A nanobody against GfcR, one mutant at a time

The binder covers a patch of the transcriptional regulator GfcR from Archaeoglobus fulgidus where helices meet neighbouring loops. The patch is rich in acidic side chains, with hydrophobic ones among them. All structures are computed, and every statement about binding rests on a prediction of the interface, not a measurement.

Target: MTKIETLVERARRLKEKGLTTEEIADELNVSRETALWLITRVGETPPSDIYVEWRELTKPSRLRLVAMAMADMIVSEVKEDIEVVVGIATSGIPLAAMVAEELGCEFTIYYPRKFKTDEEKPKGGILSENFARVSGKKCAIVDDITSTGRSIKEAIEVIEANDGKAVCAAVIVNKRGGNEIEGIPLLSMLKILRI

Starting nanobody: QVQLQESGGGLVQAGGSLRLSCAASGTISKQKAMGWYRQAPGKEREFVATISSGGRTAYADSVKGRFTISRDNAKNTVYLQMNSLKPEDTAVYYCAVLRLFSYVPVSGVDYWGQGTQVTVSS

Co-folded model of the target and the binder:
């Protein structure tokens, strides 16, 4: 089965589970246009997009090296000391724990809210009750890949609603573009730039 | 104002021990890595040891097993315990705050201390 055929199957399964096109795009780290094409197969060719297969970096010993590099990037670019690392679930969780260990601080998890068919949208996801609290704390948000930045934007809002301060976001791959999100730095190890 | 201040250098006989300390200014992030470098007369400055704020360490091969780096994050202070000293360890020892978290070459250093002399007599 080709890589594109595998993505089609994953997108359709997520649609059957009730995710919106935008949520599927976030989950697969592709554009909304690509997610729509994967679900519907309308048109002869997929939209121009980039799918990042980063599986070789998820092996624990390699992921630790990635986390060390990410912690270095945060310390080099951010003047404030980080007190809590907030990992975007699910793929950001292991990375956040490892980054927090390198920084000598605590971590927690942000669970993005996945909407089902609904007339009213919740304001966002939730912070885990089982890990560090963000109240009164300077936070760094960590994820593996960002395409739209939606989960990061929501995490910033939830952190600040809980009396925390989001001081930066850091990702391995930035498909969204830009070096800033919601008024804080968006730090990227790799950026995907069009022309 | 001095951003890094070393202490603990001196003269010691071969086989002896010394403990260096280096306090960083409160304006320097406690989450940067810290380390020790040394420069013998007529030689280039070389890496000795580093420690991250999370406690990860690295050592030059020439000092492994004899030197131990440690830090107190609350005081933003790094220490170098030097045991089984040899005449070849004679150098000015410099405290450093690193630009890159795991980067050990001299070019990766953000701030240097003024240095403290360590002299090991035979």
């Amino acid at each position: 089965m080709t890589k594109i055929e595998t993505l089609v199957e994953r997108a359709r399964r997520l649609k059957e589970k009730g995710l919106t096109t935008e949520e599927i795009a976030d989950e697969l780290n592709v554009s909304r246009e690509t997610a729509l094409w994967l679900i519907t197969r309308v048109g002869e060719t997929p939209p121009s997009d980039i799918y990042v297969e980063w599986r070789e970096l998820t092996k624990p010993s390699r992921l630790r090296l990635v986390a060390m590099a990410m912690a270095d990037m945060i310390v080099s670019e951010v003047k404030e000391d980080i007190e809590v690392v907030v990992g975007i679930a699910t793929s950001g969780i292991p990375l956040a724990a490892m980054v927090a260990e390198e920084l000598g601080c605590e971590f927690t998890i942000y669970y993005p809210r996945k909407f089902k068919t609904d007339e009213e949208k919740p304001k966002g996801g939730i912070l885990s009750e089982n890990f560090a609290r963000v109240s009164g704390k300077k936070c760094a948000i960590v994820d593996d890949i960002t395409s739209t930045g939606r989960s990061i934007k929501e995490a910033i809002e939830v952190i600040e609603a809980n009396d925390g301060k989001a001081v930066c976001a850091a990702v391995i791959v930035n498909k969204r573009g830009g070096n800033e999100i919601e008024g804080i730095p968006l730090l990227s190890m790799l950026k995907i730039l069009r022309i | 104002q001095v951003q890094l201040q070393e202490s603990g250098g001196g003269l010691v006989q071969a086989g002896g021990s010394l403990r260096l300390s280096c306090a960083a200014s409160g304006t320097i992030s406690k989450q940067k890595a810290m380390g020790w470098y040394r420069q013998a007369p007529g030689k280039e400055r070389e890496f000795v040891a580093t420690i991250s704020s999370g406690g990860r360490t690295a050592y030059a091969d020439s000092v492994k097993g004899r030197f131990t780096i440690s830090r107190d994050n609350a005081k933003n202070t790094v220490y170098l315990q030097m045991n089984s000293l040899k005449p070849e360890d004679t150098a000015v020892y410099y405290c450093a705050v690193l630009r890159l978290f795991s980067y050990v070459p001299v070019s990766g250093v953000d701030y240097w201390g003024q240095g403290t002399q360590v002299t090991v007599s035979s």

Numbering is sequential along each chain, not by an antibody scheme. Mutations are always in the binder, and each mutant is compared with the reference, the best design so far.

At the start, CDR1 residues S29 and Q31 hydrogen-bond to target D81 and to the backbone of target I82 and L103, respectively, while K32 rests on target V75. In CDR2, S53 and G54 bond to the target backbone around E102, and R56 forms a salt bridge with that glutamate. CDR3 residues L100 and F101 lie against target D72.

Y103L leaves predicted affinity about the same. Neither side chain at this CDR3 position holds a steady contact, and binder F101 loses its contact with target D72 at no evident cost. The reference stays.

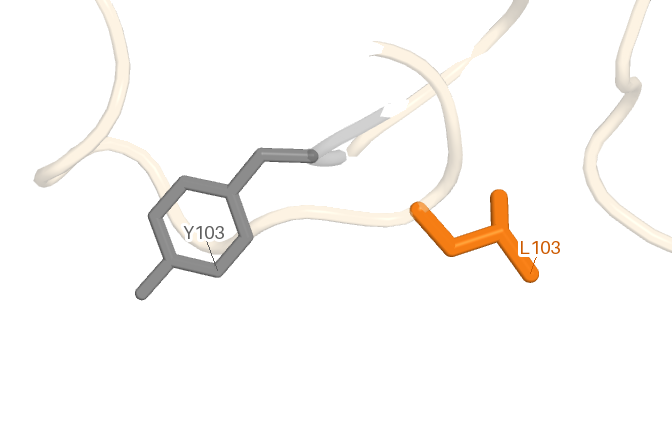
Y103L, with no target residue near enough to draw; close-ups show old side chains in gray, new ones in orange and target residues in blue. Throughout, dashed lines are the polar contacts of just the one model drawn; the text counts only contacts that most of the models share.

S29D+S53V+G54L is predicted to bind more weakly. The model cannot place it reliably, and all three original residues made hydrogen bonds. Aspartate may be repelled by target D81, and valine and leucine may crowd the target backbone, but these effects cannot be separated.

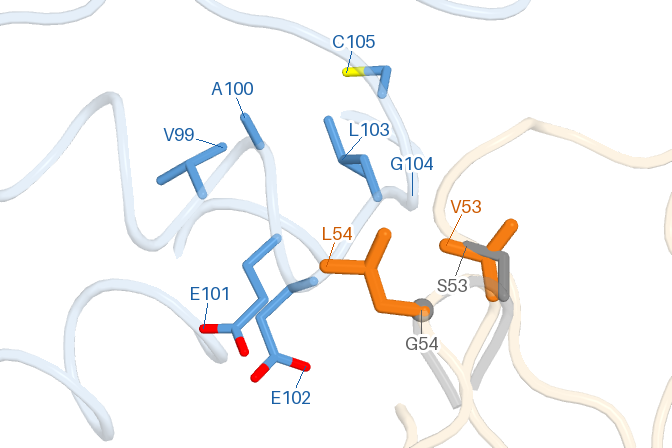
G54L and S53V on the earlier pose, beside target E102, L103 and G104.

With Q31Y+S53N+L100H, computed binding goes down. No dependable pose emerges. Tyrosine removes the amide that bonded to the backbone of target I82 and L103, one plausible cause alongside a larger residue at binder 53 and a polar ring against target D72.

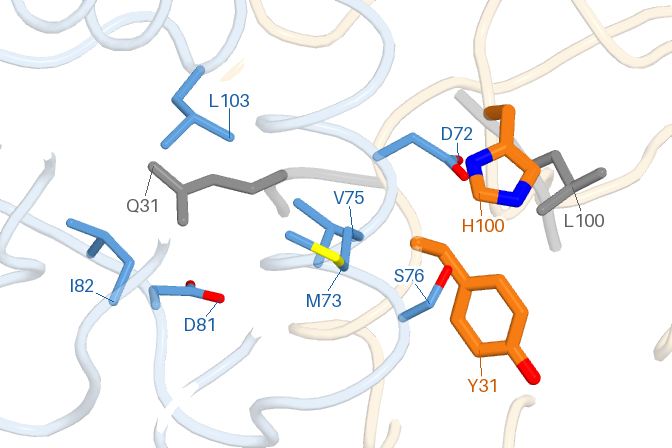
L100H and Q31Y on the earlier pose, with target D72, D81, I82 and L103.

Q31M+R99N+F101H is less likely to bind, by the model, and its placement is uncertain. Methionine cannot reproduce the amide's hydrogen bonds. CDR3 also gives up a positive charge near target D72 and the phenyl ring that lay against it.

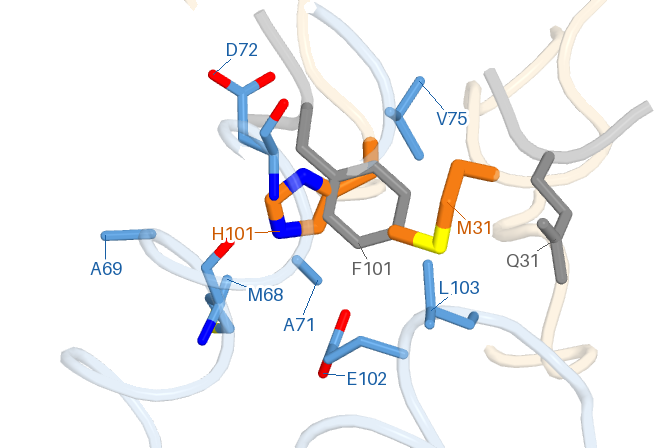
F101H and Q31M, with target M68, D72, V75 and L103.

S29F lowers predicted affinity. The serine hydrogen-bonded to target D81, whereas the mutant has no convincing pose. This single change suggests that a small hydroxyl suits the carboxylate better than a bulky, nonpolar ring.

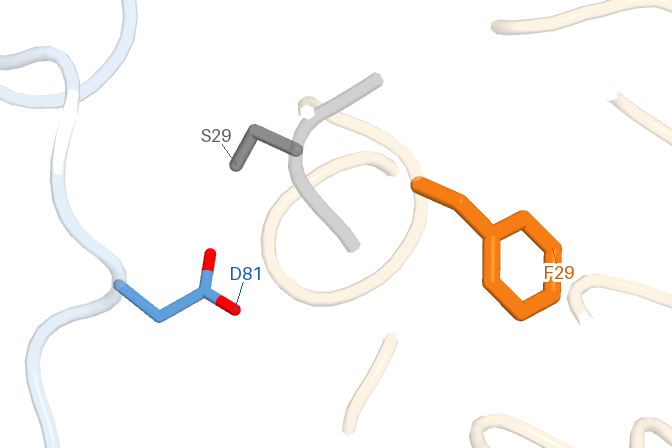
S29F beside target D81.

S53G is predicted to bind more tightly and becomes the reference. The serine's hydrogen bonds to the backbone of target E102 and L103 give way to light contact with those residues and G104. Lost bonds do not explain a gain, but glycine may let CDR2 settle more comfortably.

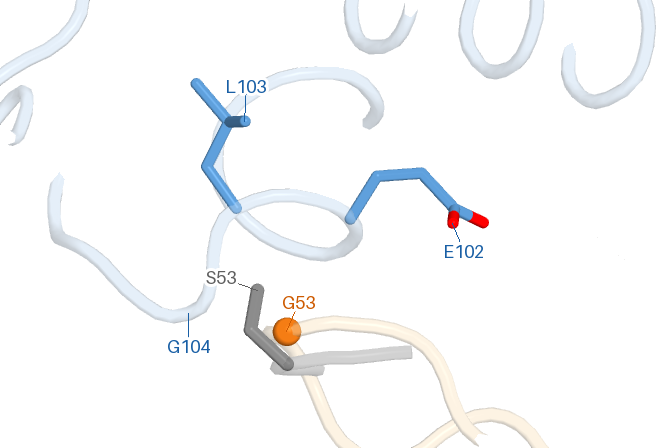
S53G beside target E102, L103 and G104.

For G53D+L100R+F101I, the modelled interface deteriorates sharply, leaving no trustworthy pose. Aspartate brings negative charge near target E102, and isoleucine replaces a ring that covered target M68, A71 and D72. Arginine could in principle pair with D72, but the combination shows no benefit.

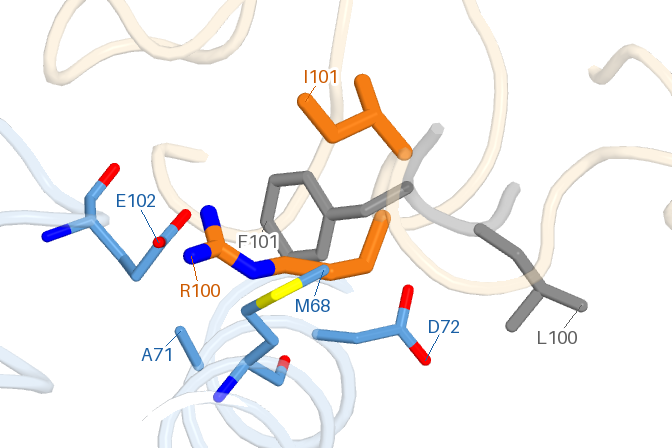
F101I and L100R on the earlier pose, with target M68, A71, D72 and E102.

G53M sends computed binding down. Glycine only grazed the target from E102 to G104, and with methionine the model finds no reliable placement. There is probably too little room for a long side chain.

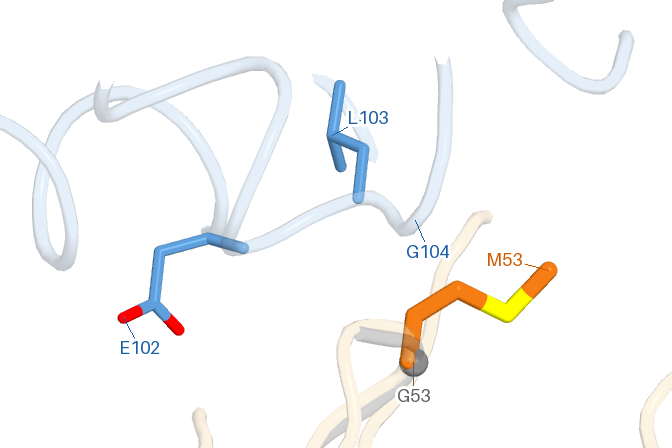
G53M on the earlier pose, beside target E102, L103 and G104.

L100I makes no appreciable difference to predicted affinity. Isoleucine sits more firmly against target D72 than leucine did, yet either aliphatic shape seems acceptable here. The reference still carries only S53G.

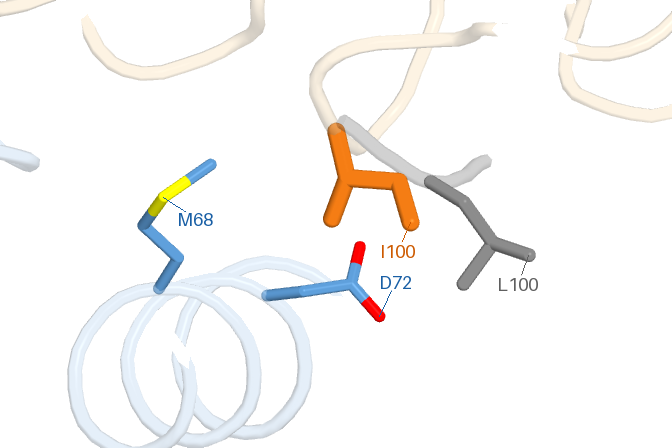
L100I with target M68 and D72.

Q31N+G53S+Y103L is predicted to bind much more tightly and is the new reference. The pose shifts. N31 keeps the hydrogen bonds to the backbone of target I82 and L103, and binder K30 gains a backbone hydrogen bond to target D81 and a salt bridge with E83. The restored S53 brushes target G104, and binder L103 brushes target M68 and D72. Binder G54 and R56 lose their bonds to target E102, with R56 now lying against E101.

This design differs from the neutral Y103L mutant only by Q31N, which points to asparagine as the source of the gain in this background. The shorter amide may draw CDR1 closer to the target loop.

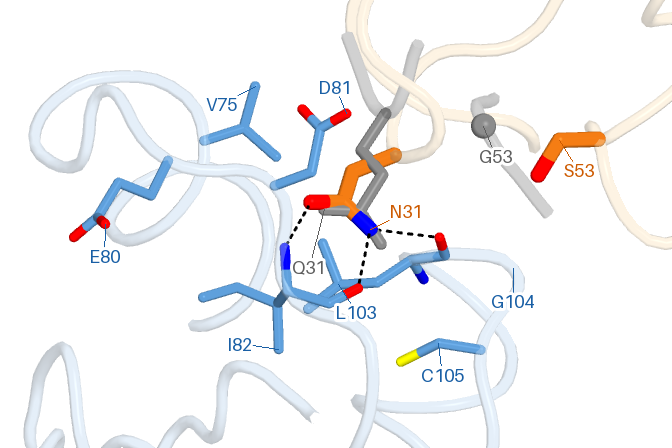
Q31N and G53S with target D81, I82, L103 and G104.

S52T+L103Y+D110Y is far less likely to bind, by the model, and has no well-defined pose. Binder S52 and D110 had no steady contacts, and the leucine only skimmed target M68 and D72. The contacts do not explain so large a drop, though added bulk or altered loop shape might.

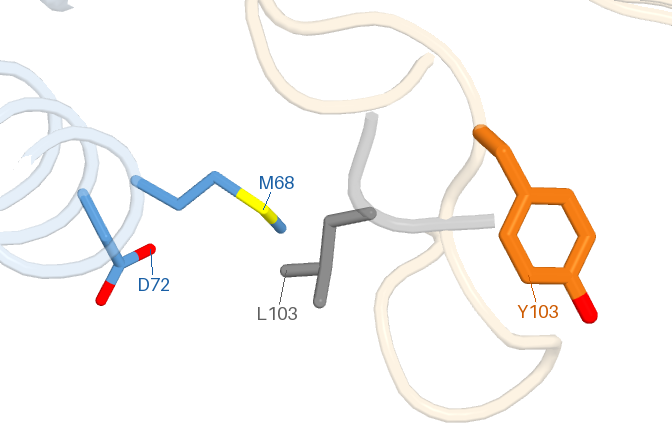
L103Y on the earlier pose, near target M68 and D72.

Predicted affinity for K30H+G54S+L100Y is much lower. The model cannot settle on a pose. Histidine, mostly uncharged, is a poor substitute in the salt bridge to target E83. Serine and tyrosine also add bulk near target G104 and A71, respectively, so the cause remains open.

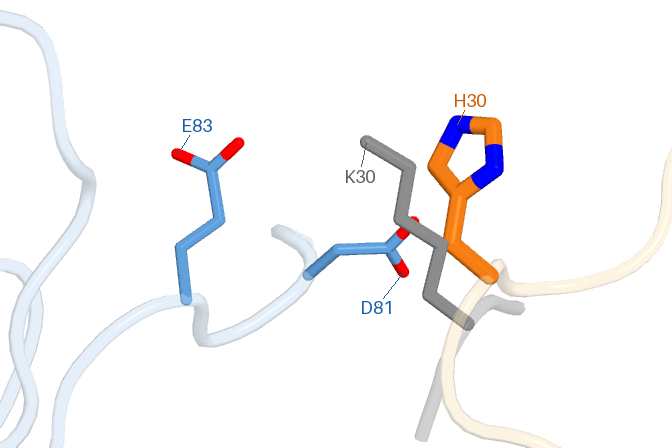
K30H on the earlier pose, with target D81 and E83.

N31V makes computed binding fall steeply. Asparagine both nestled against target I82 and L103 and bonded to their backbone, while the valine mutant cannot be placed with confidence. Valine is similar in size but branched and nonpolar, so the missing amide is the likely cause.

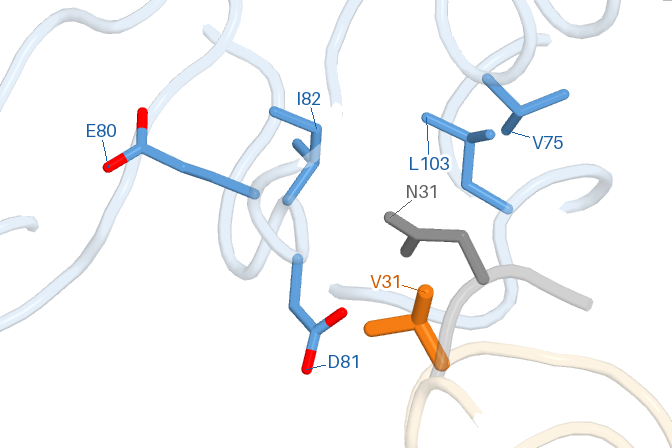
N31V with target D81, I82 and L103.

With A33G+A58I+V106P, the modelled interface improves, and all three mutations are carried forward. None of these positions has a steady target contact before or after. Elsewhere, binder F101 gains contact with target E102 and binder S102 loses contact with target M68. An indirect effect on loop shape is plausible, but no single mutation can be credited.

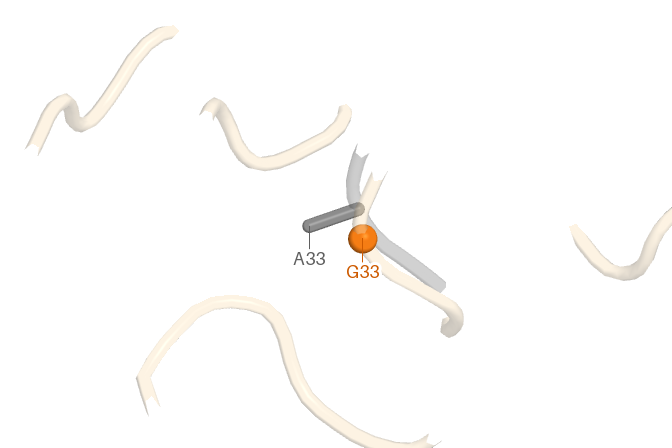
A33G, with no target residue near enough to draw.

K30Y+R56T+S102A is predicted to bind far more weakly, with no credible pose. It removes the lysine lying against target D81, the arginine's salt bridge to target E101 and the serine's hydrogen bond to target E102. Losing two positive charges and a hydroxyl probably suits this acidic surface poorly.

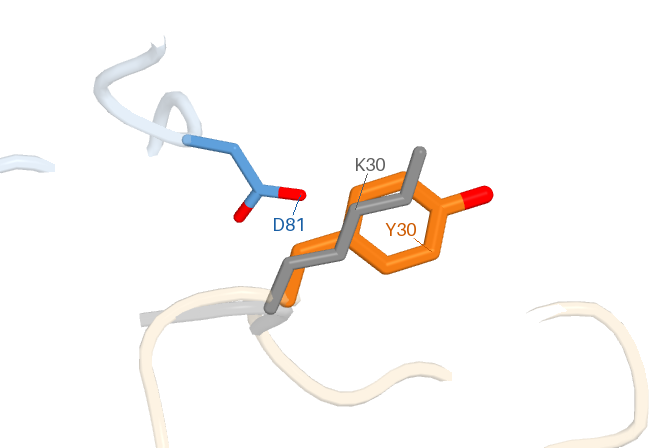
K30Y on the earlier pose, beside target D81.

Under N31S+S52Q+L100I, the modelled interface deteriorates greatly. S31 touches only target L103 and loses asparagine's backbone bonds, while I100 keeps target M68 and A71 but lets go of D72. Q52 adds hydrogen bonds to the backbone of target E101 and E102, yet binder S53 loses its bond to target G104 and F101 leaves target E102. Since L100I was neutral earlier, the lost amide is a reasonable suspect, though it is not isolated.

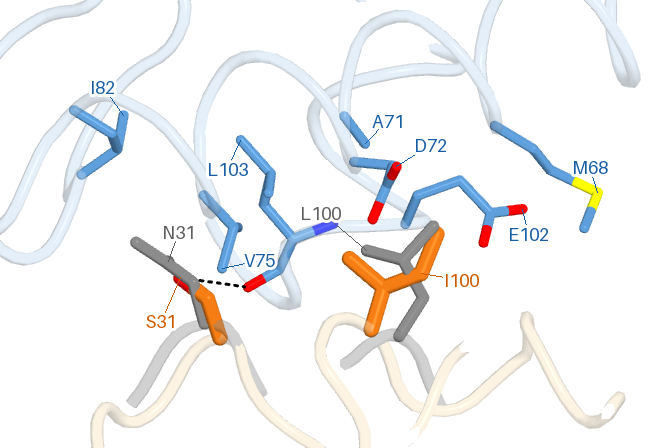
L100I and N31S with target M68, A71, D72, I82 and L103.

S29K+K32F+L100R has much lower predicted affinity, and its pose is unresolved. It replaces the hydroxyl bonded to target D81, the lysine resting on V75 and the leucine covering M68, A71 and D72. A net gain in positive charge is evidently not enough, perhaps because these sites also select for shape.

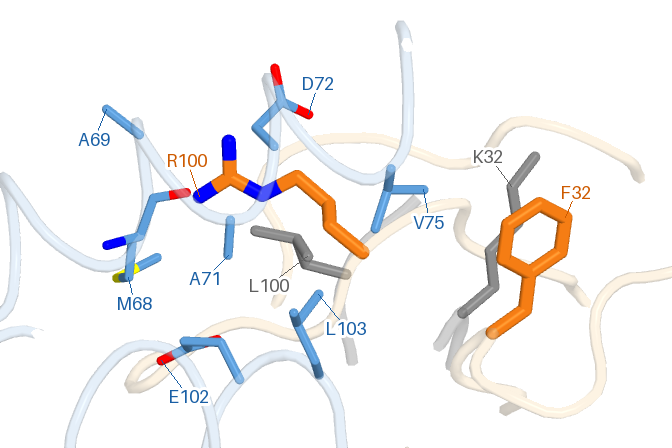
L100R and K32F on the earlier pose, with target M68, A71, D72 and V75.

For N31Q+G54S+S102R, computed binding goes down a long way. Q31 contacts the same target residues as asparagine, and S54 loses glycine's light touch on target G104. R102 forms salt bridges with target E101 and E102 but comes close to the like-charged target R64. Binder S53 again loses its bond to target G104, and F101 its contact with target E102. The drop fits the earlier preference for asparagine, but repulsion or a displaced CDR2 could also contribute.

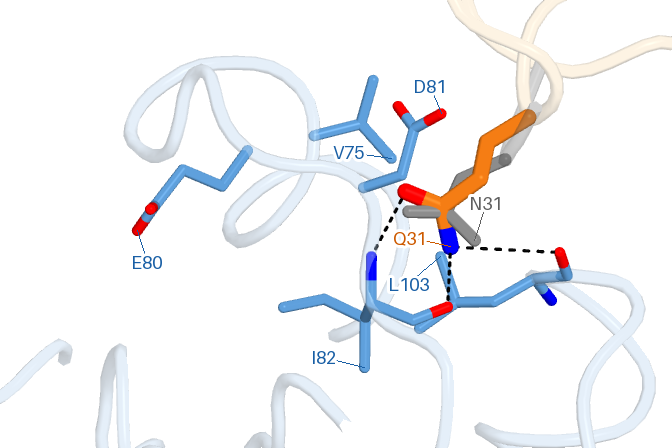
N31Q with target D81, I82 and L103.

The best design overall is the starting nanobody with Q31N+A33G+A58I+Y103L+V106P. It is predicted to bind much more tightly than the start, and confidence in its modelled interface is moderate.

Final nanobody: QVQLQESGGGLVQAGGSLRLSCAASGTISKNKGMGWYRQAPGKEREFVATISSGGRTIYADSVKGRFTISRDNAKNTVYLQMNSLKPEDTAVYYCAVLRLFSLVPPSGVDYWGQGTQVTVSS

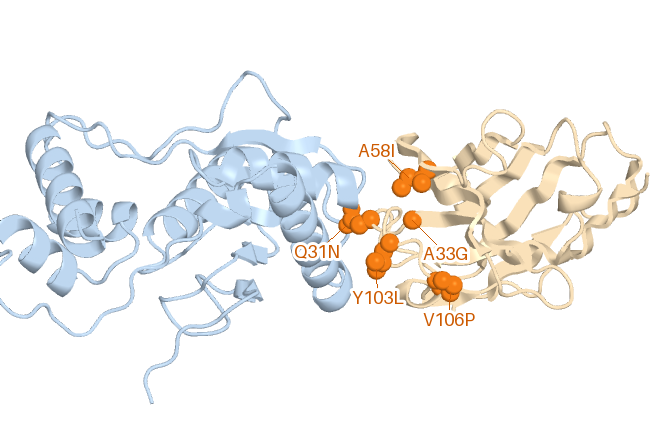
The final complex, with the target in pale blue, the binder in pale orange and side chains that differ from the start as orange spheres.

The predictions favor a binder that grips the target's D81 loop with short polar side chains. The clearest preference is an amide at binder 31, best asparagine, bonding to the backbone of target I82 and L103. A small hydroxyl at 29 serves target D81, flanked by K30 on the same aspartate and K32 on target V75. Position 53 should stay as small as glycine or serine to fit beside target G104.

With less direct evidence, the predictions also favor glycine at binder 54, an aliphatic residue at 100 over target M68, A71 and D72, and phenylalanine at 101. Binder R56, R99 and S102 supply polar partners for target E101, D72 and E102, respectively. The things to avoid are nonpolar replacements at 29 or 31, bulk at 53, and positive charge added without regard to fit or to target R64.